# Antibody Fv designs against an Eggerthellaceae response regulator transcription factor

Target: MSAWKNLSLRRAEPPTQGGQSLETFIDQNLVAYGAARQLSKREAEVLRLVLLGKDNQNIATAMHLAPSTVKVHMHHILQKAERSNRKELIQDFWEFS

Starting Fv, numbered sequentially along each chain: VH: QVQLVQSGAEVKKPGSSVKVSCKASGGFIKYLTVSWVRQAPGQGLEWMGWIRPLFESINYAQKFQGRVIITADESSNTAYMELNSLKSEDTAVYYCAKLKLYFGKRRSRRDIPVMEIWGQGTMVTVSS VL: DIVLTQTPLSLPVSLGDQASISCRSSQSLVDSDGNNFLHWYLQKPGQSPKLLIYKASDRFSGVPDRFSGSGSGTDFTLKISRVEAEDLGVYFCSQSLDWSPFTFGAGTKLELK

The predicted pose of the binder on its target:
């Protein structure tokens, strides 16, 4: 049972902390993370959008890819990060960073 | 680097409640696992529970089940621990701590949680 | 709950001495892959605990190499090869095997003779 309180995720502004945006934290660490997990350039861009909260359809649209291609990238990212799902992948990034 | 800053000391009467805050900086509370541990004067450490906001997951130590409420608020980047029905035995320093998840050896991929970064502590005194 | 028993509870030393602290667990803390879920903390007077050793033997960042951890399963040891003044305080072992509950040893106070 979740006791999570007052989290609004609908169309929210990117969160900030200590004067840095979520996007800034991601960009500061994404290159190193991608290198450590041996991600391709496309895989790193897919991951960036995942970390920004985009779903596969939004990612497909943003990158001008078919949704099936985004799914293949996600599968490869998960394999390379040795994680089973999207939330675990997100956690892996933040533990690395 | 993540840092955790806790609310100030509190003096409470038996039967009341306390809510201790733990504000994160250098990271985002949504992506942290925050654990709560207390230490009575001159005594050892006692785990109370943790929250994993990303996973919408909370776990309480059996001893505190029903009296403790652990929450997190993304907008303030703050975790909270509320302890109800206070007794004199609840007089302690209350710590929040961020877990670090270390990789285990290869094939299991089992994460090893470790309380890596600790807040400064909040003294809660319960006296009549 | 997994009980961690530390010995000794008080360890008086002179600066420069070697110190050795034992932690025994009521259950094995090693998983099938050989991972040990046993960690060591130092709490200096008036401070919060600080991580010292994780996974039985890995030093946390910034921890001097005079600190070493060893052991596996149920018996673990923390050694300090040459005690310095900043090493004084209370040492706790802790386990995280099943994510709940986390438990701690009662502590070993390292203090000057």
């Amino acid at each position: 049972m979740s006791a999570w309180k007052n989290l609004s995720l609908r169309r929210a502004e990117p969160p900030t902390q200590g004067g840095q945006s979520l996007e800034t934290f991601i960009d500061q660490n994404l290159v190193a993370y991608g290198a450590a997990r041996q991600l391709s350039k496309r895989e790193a861009e897919v991951l960036r959008l995942v970390l920004l909260g985009k779903d596969n359809q939004n990612i497909a649209t943003a990158m001008h890819l078919a949704p099936s291609t985004v799914k293949v990238h996600m599968h490869h990212i998960l394999q390379k990060a040795e994680r089973s799902n999207r939330k675990e992948l997100i956690q892996d990034f933040w533990e690395f960073s | 680097q993540v840092q955790l800053v806790q609310s100030g000391a509190e003096v409470k009467k038996p039967g009341s409640s306390v809510k201790v805050s733990c504000k994160a900086s250098g990271g985002f509370i949504k992506y942290l696992t925050v654990s709560w541990v207390r230490q009575a004067p001159g005594q050892g450490l006692e785990w109370m529970g943790w929250i994993r906001p990303l996973f919408e997951s909370i776990n309480y130590a059996q001893k505190f089940q029903g009296r403790v409420i652990i929450t997190a608020d993304e907008s303030s980047n703050t975790a909270y621990m509320e302890l109800n029905s206070l007794k004199s035995e609840d007089t302690a320093v209350y710590y929040c701590a961020k877990l670090k998840l270390y990789f285990g050896k290869r094939r299991s991929r089992r994460d090893i949680p470790v309380m890596e970064i600790w807040g400064q502590g909040t003294m809660v005194t319960v006296s009549s | 709950d997994i009980v961690l028993t530390q010995t000794p509870l008080s360890l008086p030393v002179s600066l420069g001495d070697q110190a050795s602290i034992s932690c025994r667990s009521s259950q094995s803390l090693v998983d099938s892959d050989g991972n040990n879920f046993l960690h060591w903390y130092l709490q200096k007077p008036g401070q919060s605990p600080k991580l010292l050793i994780y996974k039985a033997s890995d030093r946390f960042s910034g921890v001097p190499d005079r600190f070493s951890g060893s052991g596996s399963g149920t018996d673990f040891t923390l050694k300090i090869s040459r005690v310095e003044a900043e090493d004084l305080g209370v040492y706790f072992c802790s386990q995280s095997l099943d994510w709940s509950p986390f438990t701690f040893g009662a502590g070993t106070k390292l203090e000057l003779k």

All structures and binding effects here are computed estimates that only experiments could confirm.

## CDR-H1 and the end of the target chain

Q: Would VH G27R give a stronger or weaker predicted binder than the starting design?

A: Stronger. In CDR-H1, VH Gly27 only grazes target Gln17, whereas arginine hydrogen-bonds to the backbone of the target's last residue, Ser97. The pose shifts, and VH Arg109 stops packing against target Glu82. A long, positive side chain probably suits the chain end. The swap is kept.

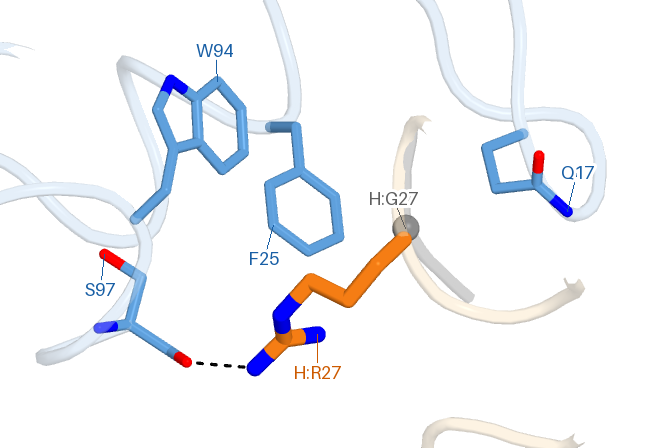
VH G27R near target Gln17, Phe25, Trp94 and Ser97, with the old side chain gray, the new one orange and target residues blue. Dashes in these pictures mark polar contacts in a single prediction; the text counts only contacts that most of the models share.

Q: What is the predicted binding outcome of VH G26F/R27S?

A: A large reduction from the best design so far. VH Phe26 rests on target Gly18, but VH Ser27 loses the bond to Ser97. The Fv moves, breaking the salt bridge from VH Lys100 to target Glu95. Serine's short reach or phenylalanine's bulk could be responsible.

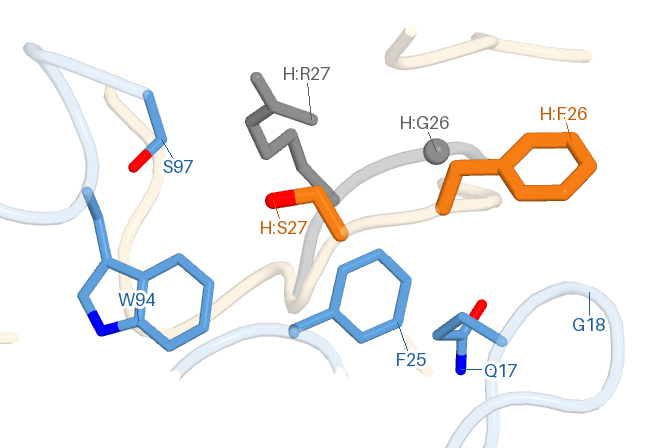
VH G26F/R27S with target Gln17, Gly18, Phe25, Trp94 and Ser97.

Q: Would one expect VH R27Y/R109N to bind less well than the best design so far?

A: Yes, much weaker binding is expected. In a shifted pose, VH Tyr27 gives up target Ser97 to pack on Trp94 and bond to its backbone. In CDR-H3, VH Asn109 loses arginine's faint contact with target Glu82. Removing two positive charges near acidic groups may outweigh the new packing.

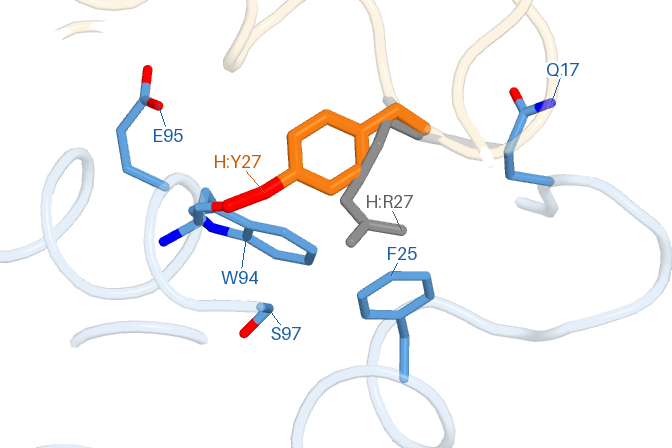
VH R27Y with target Gln17, Phe25, Trp94, Glu95 and Ser97.

## The helix around target Gln91

Q: Is VH R27G/F55L/I112V with VL S100E predicted to bind more strongly or more weakly?

A: Far more weakly. VH Gly27 forfeits the Ser97 bond, while Leu55 in CDR-H2 still covers target Lys87, Glu88 and Gln91. VH 112 and VL 100 make no steady contact before or after. The pose changes, and VH Phe28 leaves target Trp94. Undoing G27R probably contributes, though the other swaps may too.

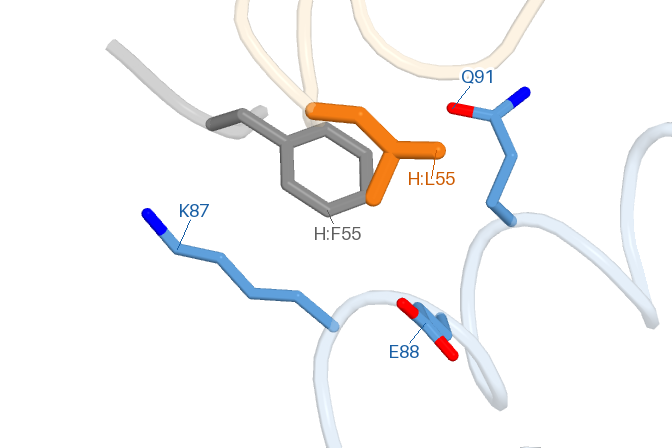
VH F55L with target Lys87, Glu88 and Gln91.

Q: What does VH Y31R/F55Y/F103R/D111Y do to predicted binding?

A: It reduces it sharply. The mutant has no reliable pose, so its contacts are unknown. Previously, VH Tyr31 lay on target Ile90 and Trp94, Phe55 on the same helix and Phe103 on Glu82 and Arg83, while VH Asp111 paired with Arg83. Putting charge on the greasy Ile90 and Trp94 patch is one plausible cause.

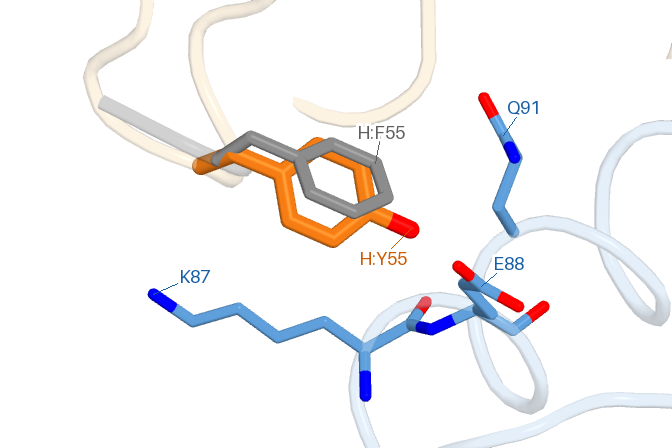
VH F55Y laid onto the earlier design's pose, with target Lys87, Glu88 and Gln91.

Q: Is VH Y31F/D111W predicted to bind less well than the best design so far?

A: No, better binding is predicted. Lacking the hydroxyl, VH Phe31 keeps target Ile90 and Trp94, adds Leu22 and bonds through its backbone to Gln91. VH Trp111 trades the Arg83 salt bridge for packing on target Arg83, Gln91, Asp92 and Glu95, plus a hydrogen bond to Glu88. Broader burial probably explains the gain, although VH Phe28 loses Trp94. Neither swap is tested alone, and both are kept.

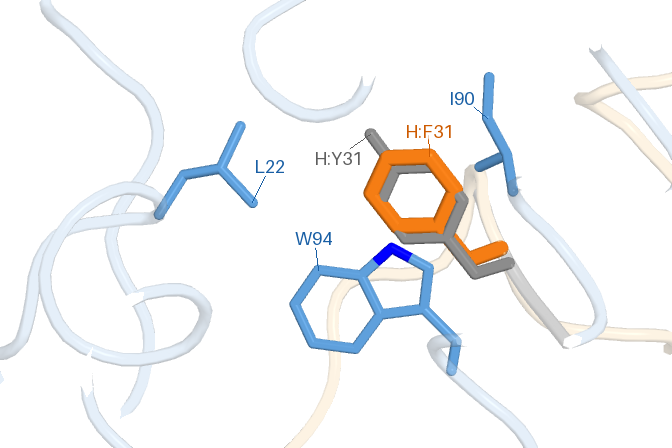
VH Y31F with target Leu22, Ile90 and Trp94.

Q: Would VH L101F/R109K make a stronger or weaker predicted binder?

A: It is predicted to be much weaker than the best design so far. In CDR-H3, VH Phe101 holds target Glu95 but loses leucine's packing on Gln91. VH Lys109 keeps neither arginine's packing on Glu82 nor its backbone bond to Arg83, and VH Trp111 loses its bond to Glu88. Shape seems to matter here, since charge and hydrophobicity are preserved.

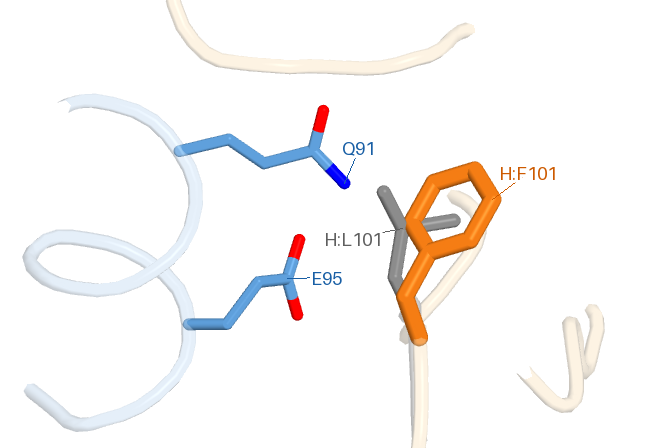
VH L101F with target Gln91 and Glu95.

Q: What is the modelled binding outcome of VH K30E/F55L?

A: A steep reduction. VH Lys30 has no steady partner, whereas glutamate packs on target Leu7 and forms a salt bridge with Arg10. VH Leu55 loses target Gln91. As the Fv shifts, VH Phe28 leaves Leu22 and Phe25, and VH Lys100 loses its Glu95 salt bridge. The new contacts appear to come at the expense of more useful ones.

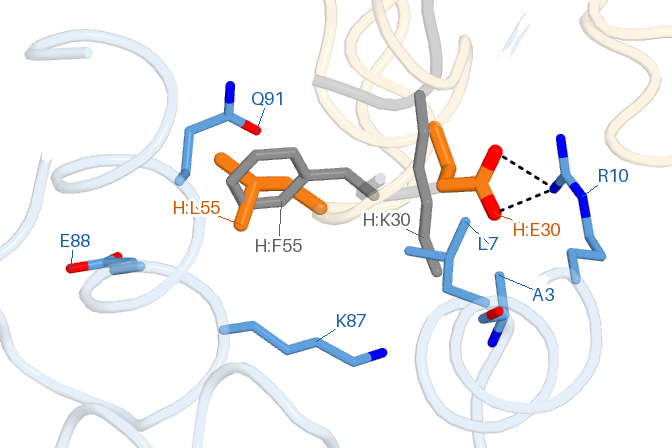
VH K30E/F55L with target Ala3, Leu7, Arg10, Lys87, Glu88 and Gln91.

## The Trp94 patch and its surroundings

Q: Would one expect VH F31M to bind less well than the best design so far?

A: Yes, far weaker binding is expected. VH Met31 retains only target Trp94, losing Leu22, Ile90 and the Gln91 backbone bond, and the pose shifts. This lone swap suggests that a flexible hydrophobic chain cannot replace the flat ring.

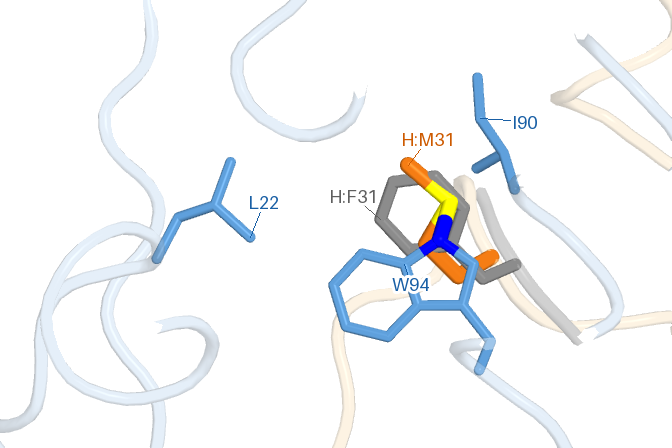
VH F31M with target Leu22, Ile90 and Trp94.

Q: Is VH R27K/F103Q a stronger or weaker binder in the predictions?

A: Neither; it is comparable. VH Lys27 preserves the bond to target Ser97, consistent with a need for length and positive charge. In CDR-H3, VH Gln103 replaces packing on target Arg83 with a hydrogen bond to it. The best design so far stays unchanged.

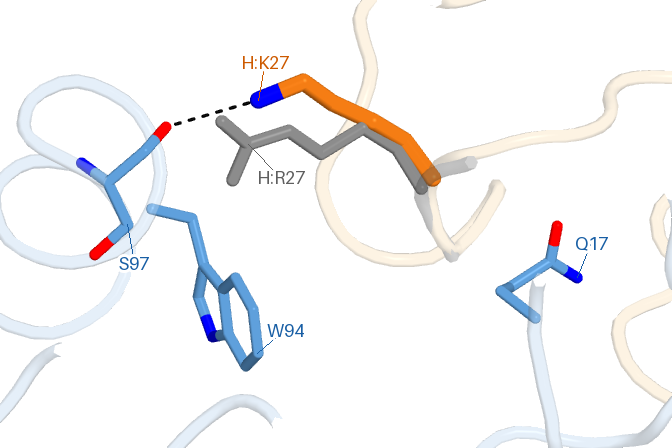
VH R27K with target Gln17, Trp94 and Ser97.

Q: What is the computed effect of VH F31D/F55S on binding?

A: A large reduction, with no dependable pose. The swaps remove the ring covering target Leu22, Ile90 and Trp94 and the ring covering Lys87, Glu88 and Gln91. Small polar side chains probably cannot fill either space, and burying aspartate's charge would be costly.

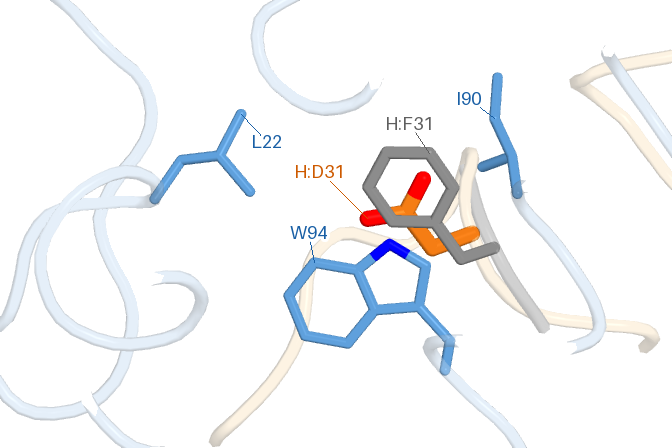
VH F31D laid onto the earlier design's pose, with target Leu22, Ile90 and Trp94.

## The target's loops and neighbouring helices

Q: Would one expect poorer binding from VH G26E/R109W?

A: Yes, much poorer binding is predicted. VH Glu26 keeps glycine's backbone bond to target Gln17, but VH Trp109 loses Glu82 and Arg83, and the pose moves. Losing arginine beside the acidic Glu82 is a likely cost, though CDR-H1 may also need glycine's flexibility.

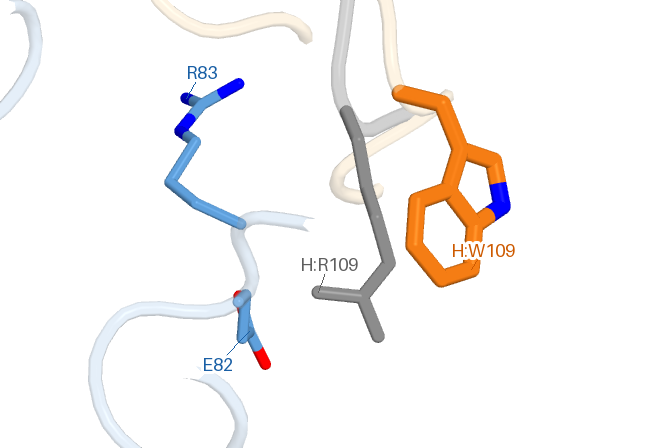
VH R109W with target Glu82 and Arg83.

Q: Would VH F28W/F103I/R107P/M115F strengthen or weaken predicted binding?

A: Strengthen it. In CDR-H1, VH Trp28 keeps target Pro15, Thr16, Gln17, Leu22 and Phe25, adds Pro14, Ser21 and Trp94, and hydrogen-bonds to the Pro15 backbone. VH Ile103 only brushes the target, and CDR-H3 positions 107 and 115 have no steady contact before or after.

In the adjusted pose, VH Arg27 packs on target Phe25 and Trp94, and VH Arg106 pairs with Glu82. Tryptophan's larger ring and NH donor offer a plausible explanation, but no swap is isolated. All four are kept.

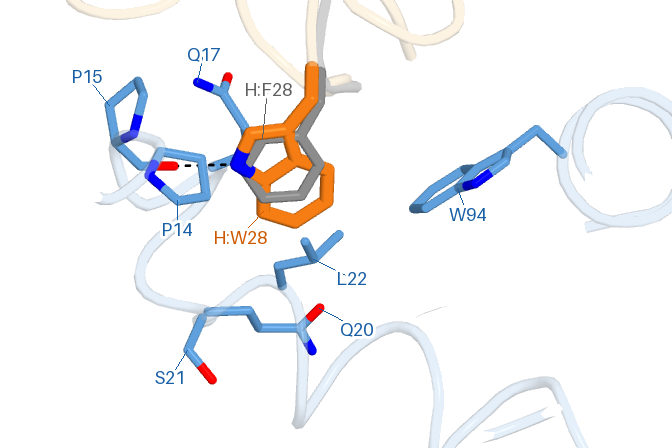
VH F28W with target Pro14, Pro15, Gln17, Gln20, Ser21, Leu22 and Trp94.

Q: What is the predicted binding outcome of VH L99Q/I103A?

A: No meaningful shift from the best design so far. In CDR-H3, VH Gln99 skims target Glu95 just as leucine does. VH Ala103 still grazes Arg83 but loses slight contacts with Arg37 and Asp92. Both positions seem peripheral, and the swaps are not kept.

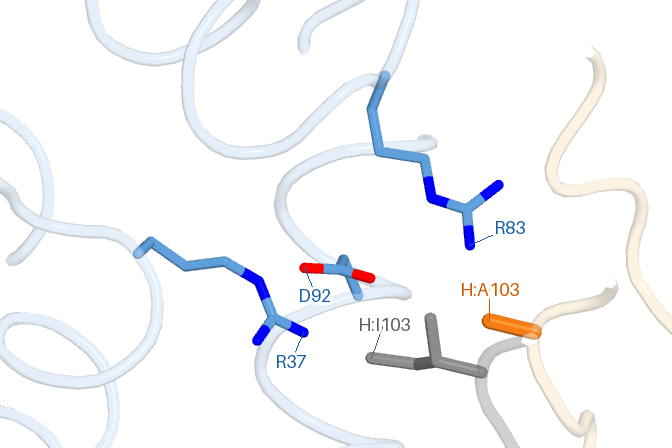
VH I103A with target Arg37, Arg83 and Asp92.

Q: Would one expect VH F31V to bind less well than the best design so far?

A: Yes, far weaker binding is expected. VH Val31 keeps target Trp94 and the Gln91 backbone bond but loses Ile90. VH Trp28 also loses Gln17, Ser21 and its Pro15 bond. Valine is probably too small to span the patch and keep CDR-H1 seated.

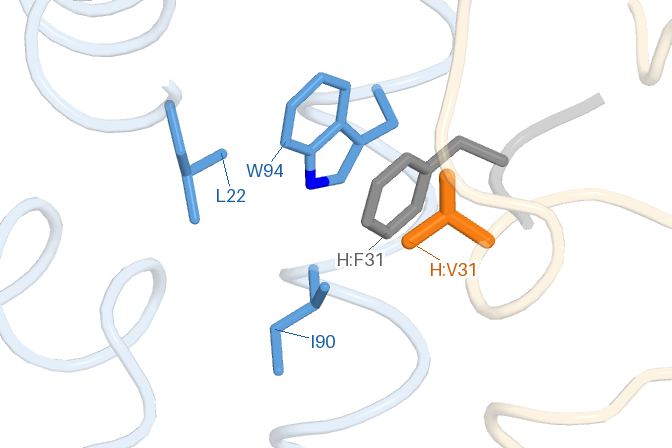
VH F31V with target Leu22, Ile90 and Trp94.

## What this target wants

The best design overall carries VH G27R/F28W/Y31F/F103I/R107P/D111W/M115F. Its interface is confidently modelled, and it is predicted to bind far better than the starting Fv.

Final Fv: VH: QVQLVQSGAEVKKPGSSVKVSCKASGRWIKFLTVSWVRQAPGQGLEWMGWIRPLFESINYAQKFQGRVIITADESSNTAYMELNSLKSEDTAVYYCAKLKLYIGKRPSRRWIPVFEIWGQGTMVTVSS VL: DIVLTQTPLSLPVSLGDQASISCRSSQSLVDSDGNNFLHWYLQKPGQSPKLLIYKASDRFSGVPDRFSGSGSGTDFTLKISRVEAEDLGVYFCSQSLDWSPFTFGAGTKLELK

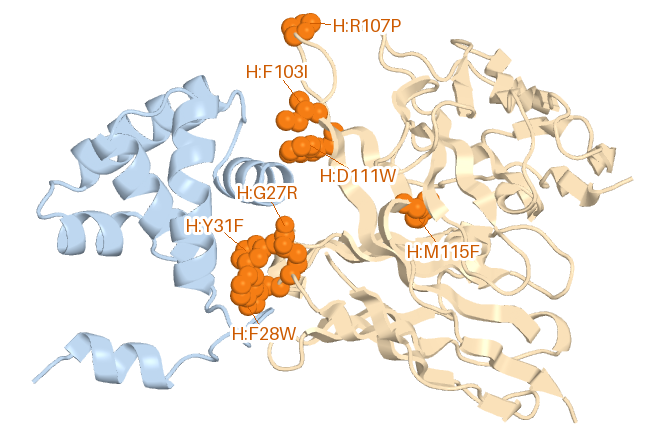
The whole final complex, with the target pale blue, the binder pale orange and side chains that differ from the start as orange spheres.

The predictions favor a long, positive side chain at VH 27 to reach target Ser97, and phenylalanine at VH 31 across Ile90 and Trp94. Single swaps give these positions the clearest support. Combined swaps point to tryptophan at VH 28, between the target's Pro15 loop and Phe25, and at VH 111, along the Glu88 to Glu95 helix.

They also favor keeping VH Lys100 and Leu101 against target Glu95, VH Phe55 against Lys87, Glu88 and Gln91, VH Arg109 beside Glu82, and VH Gly26. Of these, Lys100 is never varied and the rest change only alongside other swaps. VH 99 and 103 appear more tolerant.

The predictions argue against small, flexible or charged side chains at VH 31, uncharged ones at VH 27, and new contacts gained by pulling the Fv off these anchors.